The target is a DUF4286 family protein from Chitinophagaceae, and the sequence used here may be just one domain of it. Its binding site is a stretch of beta sheet with neighboring loops and part of a helix.

Target sequence: MILYNVTIKPDWDIHEAWVEWMKGEHFNDMQSTGLIKRCQLLRLLDMDESDGPTYACQYFLDGLADYQEYLDKFADDMRQRGDRLWAGKYVAFRSLMEIVN

The starting design, a 76-residue minibinder: SEEIEISAEIEEVNGDIILRIKMRIGGQHYEAELSVERGKVTTVSFPDLQQPDKVIRFTVFLDDNDDVYVSVEVED

Predicted complex (target, then binder):
Amino acid sequence: MILYNVTIKPDWDIHEAWVEWMKGEHFNDMQSTGLIKRCQLLRLLDMDESDGPTYACQYFLDGLADYQEYLDKFADDMRQRGDRLWAGKYVAFRSLMEIVN
Amino acid sequence: SEEIEISAEIEEVNGDIILRIKMRIGGQHYEAELSVERGKVTTVSFPDLQQPDKVIRFTVFLDDNDDVYVSVEVED
Repeated sequence: MILYNVTIKPDWDIHEAWVEWMKGEHFNDMQSTGLIKRCQLLRLLDMDESDGPTYACQYFLDGLADYQEYLDKFADDMRQRGDRLWAGKYVAFRSLMEIVN
Repeated sequence: SEEIEISAEIEEVNGDIILRIKMRIGGQHYEAELSVERGKVTTVSFPDLQQPDKVIRFTVFLDDNDDVYVSVEVED
């Protein structure tokens, strides 16, 4: 199983609205692709929060082929949806992992 | 040994400048998306969620000619 992790630090002034959007609309959109089986939102503890809180958006996929299909077919659209609302108001770091347990 | 390969693109979205950085670190592919301002150094750190004692630190500078300078460090 593949974990696509997006670590995001939204600005303090928009972070509550961003969390509600993420948990509701965006996670539903991601799961509607049929490629992302589960979504999870975590807030990181013990972080420097001077510039905002830090969250991990975790997307679970069955395999690398599903991740590649997500990139090919949906990723640009999902990025554009986020950009309409949040561009310039967060920083992000994306990484890809295999779950080995 | 740890090999770092980096490419970066700038994009302006609604008047905000977004730096998109693609990296390969230790054979792993990563992407970062940072809000930057021309003429300012921006420093951002992210934990490696699989190795919580390691931090990935970005130091970036976008000059007035749209030339991008990126430093990426992995710290214990």

All structures and binding effects here come from computation, not measurement. Every mutation is in the binder, and each candidate is built from, and compared with, the best design so far.

## Positions 31 and 32

Glu31 forms a backbone hydrogen bond with target Arg94, and Ala32 grazes target Ala92 and Phe93. What happens with Glu31→Arg and Ala32→Val?

Predicted binding is sharply reduced, and no reliable complex emerges. Positive charge near Arg94 or crowding between the strands could be responsible.

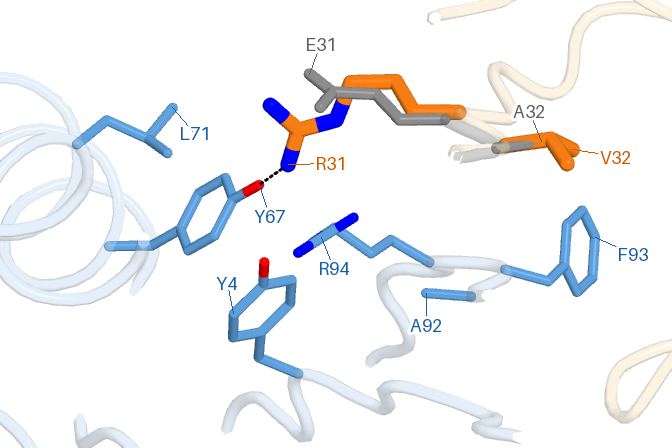
Glu31→Arg and Ala32→Val near target Ala92, Phe93 and Arg94, with old side chains gray, new ones orange and target residues blue. In every panel, a dashed line is a polar contact in that particular model; the text follows the consensus of the predictions, so the two can differ.

## Positions 13 and 34

Val13 rests on target Ala87, and Leu34 on target Val91. How does a candidate with Val13→Arg and Leu34→Val fare?

It underperforms in silico. Its placement is too uncertain to read contacts from, though both mutations may disturb small nonpolar patches.

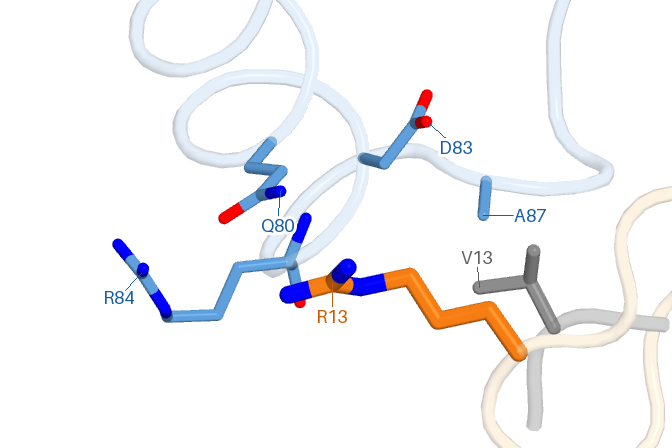
Val13→Arg with target Gln80, Asp83, Arg84 and Ala87.

## Positions 16 and 51

Asp16 lies against target Gly88, while Gln51 has no lasting target contact. What do Asp16→Ala and Gln51→Lys do?

Predicted binding is improved, and both are carried forward. Ala16 only brushes target Ala87 and Gly88, and Lys51 finds no steady partner. Removing a charge beside the target loop might help, but no new contact explains the gain.

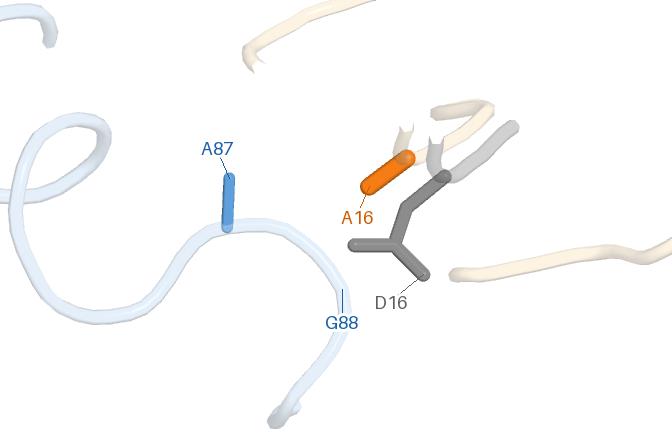
Asp16→Ala beside target Ala87 and Gly88.

## Positions 34 and 46

Leu34 touches target Val91, and Phe46 covers target Thr7, Val91, Ala92 and Phe93. What comes of Leu34→Met with Phe46→Tyr?

The candidate is predicted to bind worse. Met34 keeps its contact, while Tyr46 leaves Thr7 and hydrogen-bonds to the Ala92 backbone. That bond may not repay the cost of burying a hydroxyl.

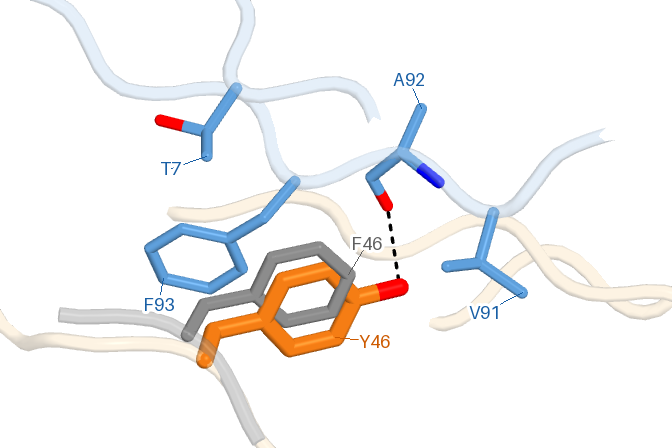
Phe46→Tyr among target Thr7, Val91, Ala92 and Phe93.

## Positions 30 and 49

Tyr30 lies on target Phe93 and Ser95, and Leu49 meets target Asn5. Do Tyr30→Phe and Leu49→Trp suit these spots?

Together they are predicted to be harmful. Trp49 adds target Leu44, Ala56 and Met97 and a hydrogen bond to target Thr7. However, Phe30 loses Ser95 and binder Pro47 loses target Met47, so the bulky indole may displace its neighbors.

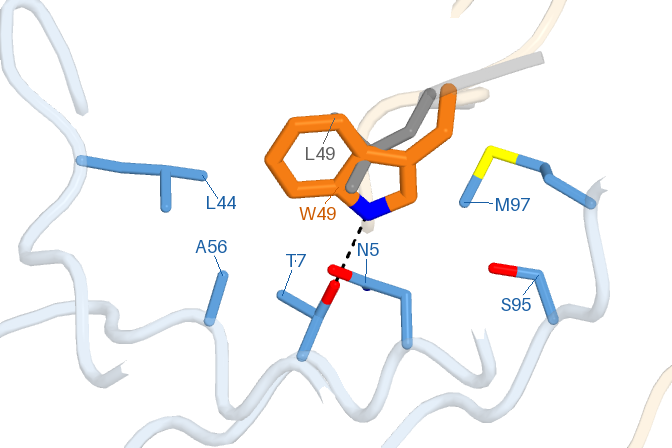
Leu49→Trp with target Asn5, Thr7, Leu44, Ala56 and Met97.

## Positions 47 and 49

Pro47 sits against target Leu44 and Met47, with Leu49 on target Asn5. What is the effect of Pro47→Phe and Leu49→Val?

Predicted binding is reduced. Phe47 keeps the same partners and Val49 adds target Met97, so contacts offer little explanation. Proline's rigidity may help shape this end of the strand.

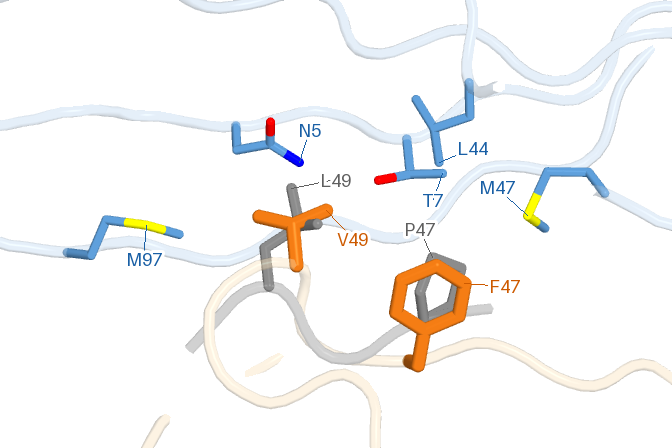
Pro47→Phe and Leu49→Val near target Asn5, Leu44, Met47 and Met97.

## Positions 23 and 50

Met23 has no steady target contact at this stage, and Gln50 leans on target Met97. Where do Met23→Leu and Gln50→Ser lead?

This candidate outperforms in silico by a wide margin and becomes the best design so far. Ser50 still touches Met97, and Leu23 stays off the interface. The cause could be a better-settled loop or binder core, which the contacts do not reveal.

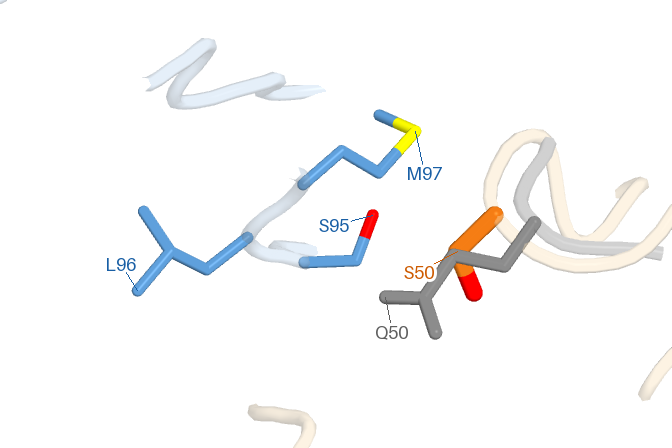
Gln50→Ser beside target Ser95, Leu96 and Met97.

## Positions 17 and 50

Ile17 makes no regular target contact, and Ser50 touches target Met97. How about Ile17→Thr with Ser50→Arg?

The pair is predicted to be very harmful. Neither new residue holds on to the target. Arginine may fit poorly beside Met97, and a polar threonine could weaken the binder's own packing.

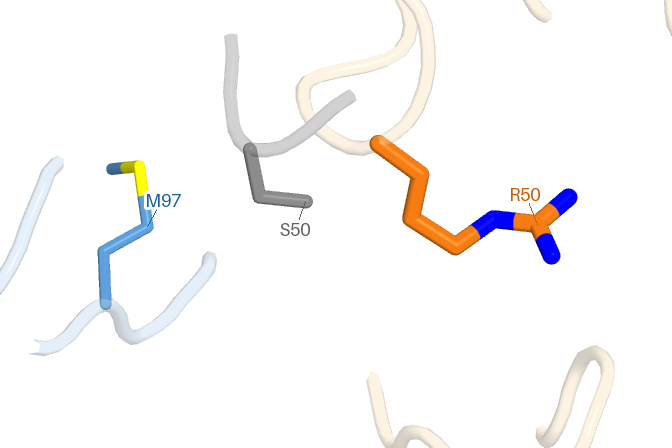
Ser50→Arg near target Met97.

## Positions 30 and 32

Tyr30 contacts target Phe93 and Ser95, while Ala32 skims target Ala92 and Phe93. What follows from Tyr30→His and Ala32→Met?

The candidate underperforms in silico. Both new residues touch Phe93, and His30 hydrogen-bonds to Ser95 and the target Arg94 backbone. Yet binder Ser35 loses its bond to the target Tyr90 backbone and binder Ser50 leaves target Met97, suggesting a shifted fit.

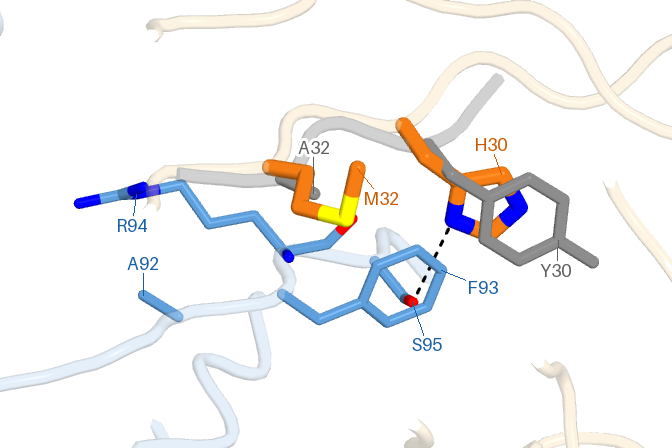
Tyr30→His and Ala32→Met with target Ala92, Phe93, Arg94 and Ser95.

## Positions 33 and 48

Glu33 has a salt bridge to target Arg94, a hydrogen bond to target Tyr90 and a backbone bond to target Ala92. Asp48 grazes target Phe93. What do Glu33→Val and Asp48→Tyr change?

Predicted binding is essentially unchanged, and neither is kept. Val33 gives up the side-chain bonds but rests on Tyr90 and retains the backbone bond, while Tyr48 remains peripheral. Strand pairing may matter more here than the salt bridge.

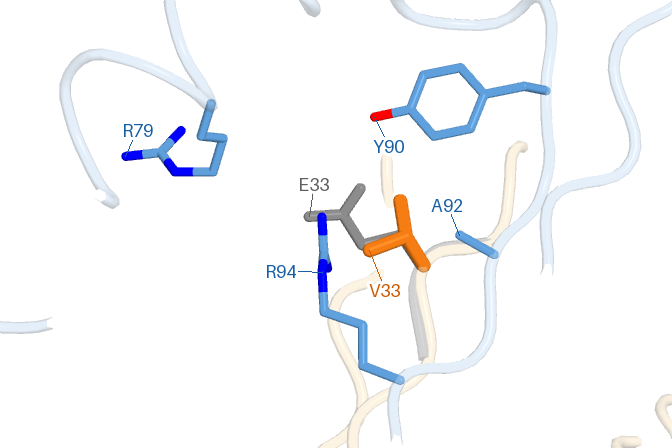
Glu33→Val with target Arg79, Tyr90, Ala92 and Arg94.

## Positions 46 and 50

Phe46 spans target Thr7 and Val91 through Phe93, and Ser50 meets target Met97. Are Phe46→His and Ser50→Leu tolerated?

The candidate is predicted to bind much worse, with no dependable binding geometry. Polar histidine probably suits this largely nonpolar patch poorly, though Leu50 may share the blame.

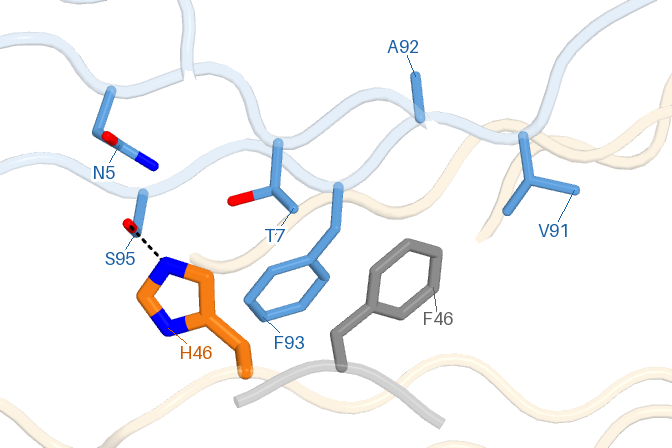
Phe46→His among target Thr7, Val91, Ala92 and Phe93.

## Positions 31 and 50

Glu31 pairs with the target Arg94 backbone, and Ser50 touches target Met97. What results from Glu31→Lys and Ser50→Gln?

Predicted binding is reduced. Lys31 keeps the backbone bond but lies against the like-charged Arg94, and Gln50 contacts target Ser95 instead of Met97. Either could be costly.

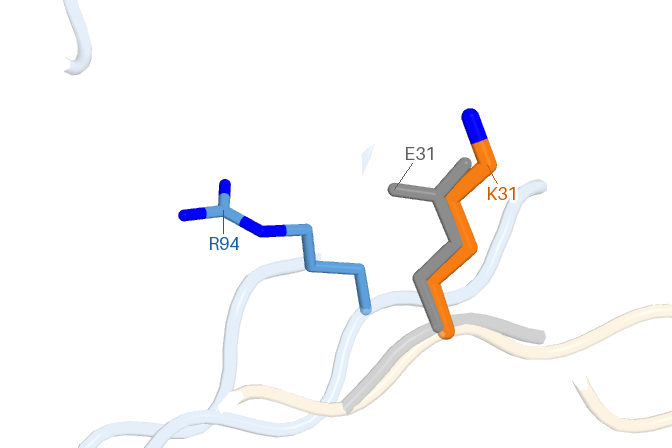
Glu31→Lys beside target Arg94.

## Positions 28 and 35

Gln28 hydrogen-bonds to the target Leu96 backbone. Ser35 touches target Gly88 and bonds to the target Tyr90 backbone. How do Gln28→Tyr and Ser35→Thr perform?

They underperform badly in silico. Thr35 preserves serine's contacts, whereas Tyr28 has no steady partner, making the lost Leu96 bond the likelier cause.

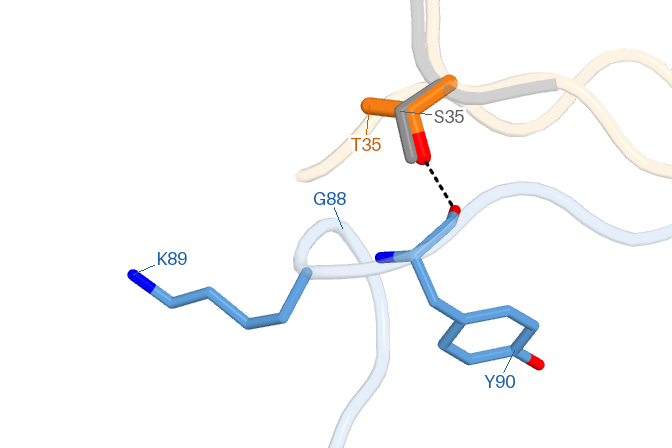
Ser35→Thr with target Gly88, Lys89 and Tyr90.

## Positions 16 and 30

Ala16 brushes target Ala87 and Gly88, and Tyr30 rests on target Phe93 and Ser95. What do Ala16→Leu and Tyr30→Phe bring?

Predicted binding is greatly reduced. Both keep their contacts, though binder Ser35 loses its bond to target Tyr90. Leucine's bulk or the missing hydroxyl may matter, but the size of the drop is unexplained.

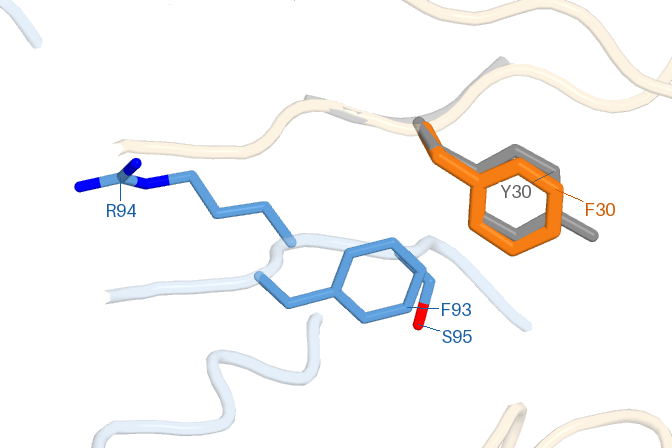
Tyr30→Phe near target Phe93, Arg94 and Ser95.

## Positions 29 and 35

His29 is in faint contact with target Arg94, and Ser35 engages target Gly88 and the target Tyr90 backbone. What happens with His29→Pro and Ser35→Tyr?

The candidate is predicted to bind better, so both stay. Pro29 remains marginal. Tyr35 trades the bond to Tyr90 for one to target Asp11 and spreads across target Gly88, Lys89, Tyr90 and Val91, which plausibly explains the gain.

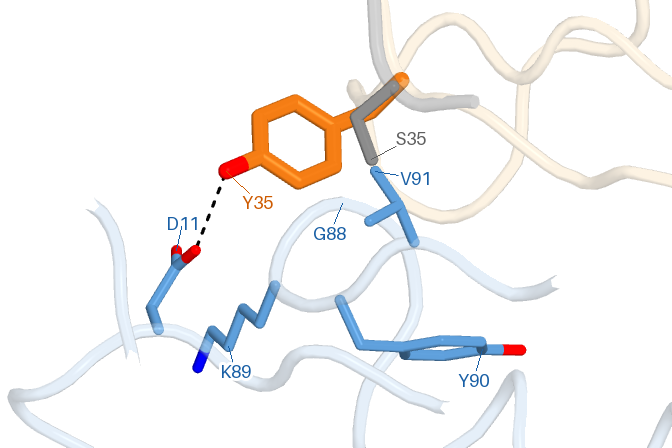
Ser35→Tyr with target Asp11, Gly88, Lys89, Tyr90 and Val91.

## Positions 31 and 46

Glu31 lies against target Arg94 and pairs with its backbone, while Phe46 covers target Thr7 and Val91 through Phe93. How does Glu31→Lys fare alongside Phe46→Thr?

The combination is predicted to be severely harmful. Lys31 keeps those contacts, but Thr46 reaches only Phe93, and binder Tyr35 loses target Asp11 and Val91. Threonine is probably too small to replace the ring.

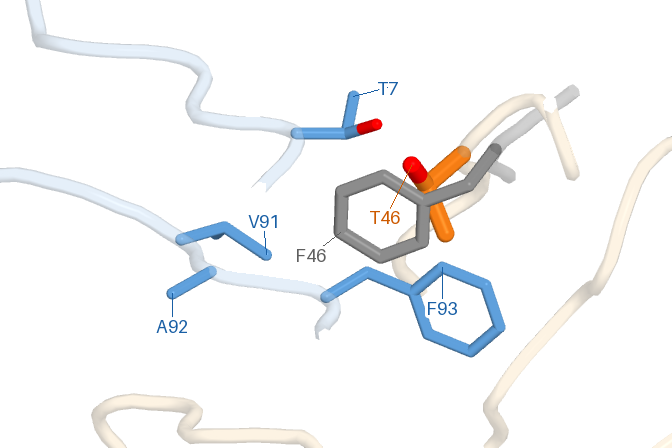
Phe46→Thr among target Thr7, Val91, Ala92 and Phe93.

## Positions 20 and 48

Arg20 forms a salt bridge with target Asp83 while lying against the like-charged target Arg79. Asp48 skims target Phe93. What comes of Arg20→Glu and Asp48→Gly?

Predicted binding is strongly reduced. Glu20 pairs with Arg79, but binder Glu11 loses its own bridge to that residue, the Asp83 bridge disappears and Gly48 drifts clear. The reversal may upset a charge network, and glycine may loosen the loop.

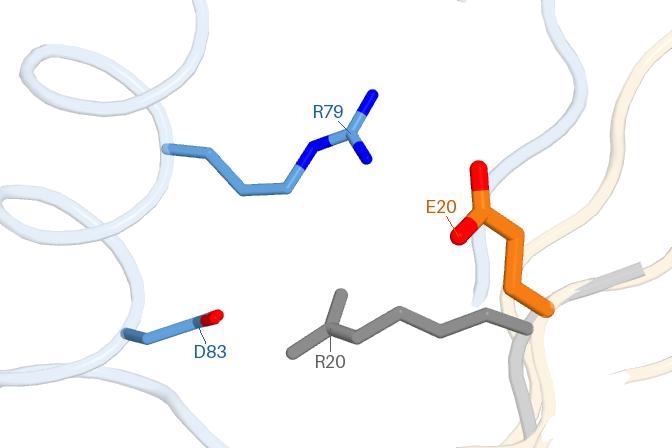
Arg20→Glu with target Arg79 and Asp83.

## Positions 34 and 49

Leu34 rests on target Val91, and Leu49 only grazes target Asn5, Thr7, Ala56 and Met97. What do Leu34→Ile and Leu49→Met do?

They are predicted to be helpful, and both are kept. Ile34 holds Val91, while Met49 settles against Asn5 and Met97. Isoleucine favors strands, and flexible methionine may fit where tryptophan and valine did not.

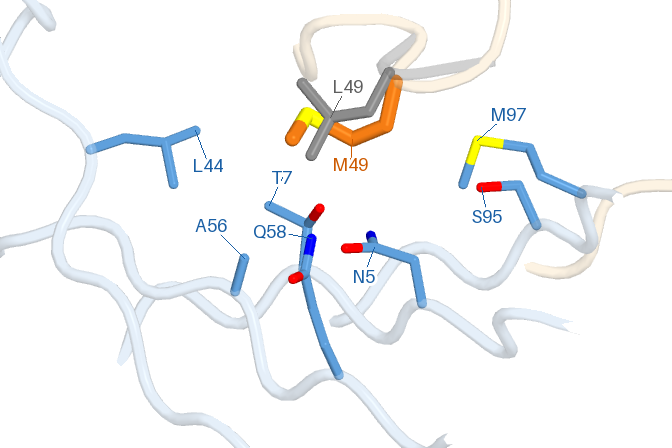
Leu49→Met with target Asn5, Thr7, Ala56 and Met97.

## The resulting design

The best design overall carries Asp16→Ala, Met23→Leu, His29→Pro, Leu34→Ile, Ser35→Tyr, Leu49→Met, Gln50→Ser and Gln51→Lys. It is predicted to bind far better than the start, with a confidently modelled interface.

Its sequence: SEEIEISAEIEEVNGAIILRIKLRIGGQPYEAEIYVERGKVTTVSFPDMSKPDKVIRFTVFLDDNDDVYVSVEVED

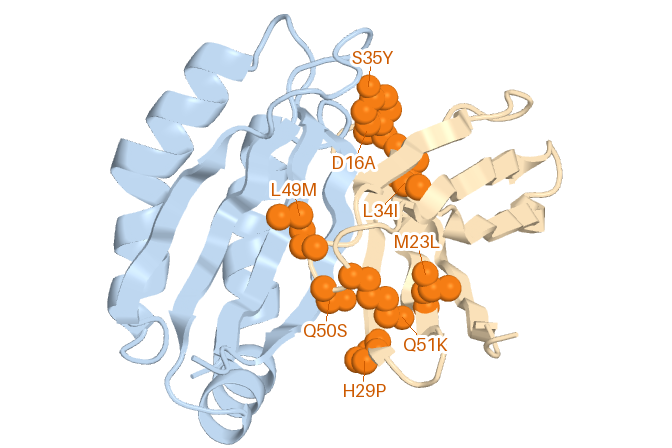
The final complex, with the target pale blue, the binder pale orange and side chains that differ from the start as orange spheres.

## What the target wants

Mutations came in pairs, so individual preferences are inferences. The predictions favor a binder strand that pairs with target Ala92 and Arg94 through the backbone of binder positions 33 and 31. Over target Val91 and Phe93 they favor nonpolar and aromatic cover, with binder Phe46, Tyr30 and Ile34 supported by Val44, Ile56 and Phe58.

Toward the edges, they favor binder Tyr35 reaching target Asp11, binder Glu11 and Arg20 facing the target helix, and a small residue at position 16. Binder Pro47 suits target Leu44 and Met47, while binder Met49 and a compact Ser50 suit target Met97.

The predictions discourage positive charge at binder position 31, replacing Phe46 or Tyr30, reversing the charge at 20 and putting long side chains at 50. Extra contacts alone are a poor guide, since several candidates gain them and are still predicted to bind worse.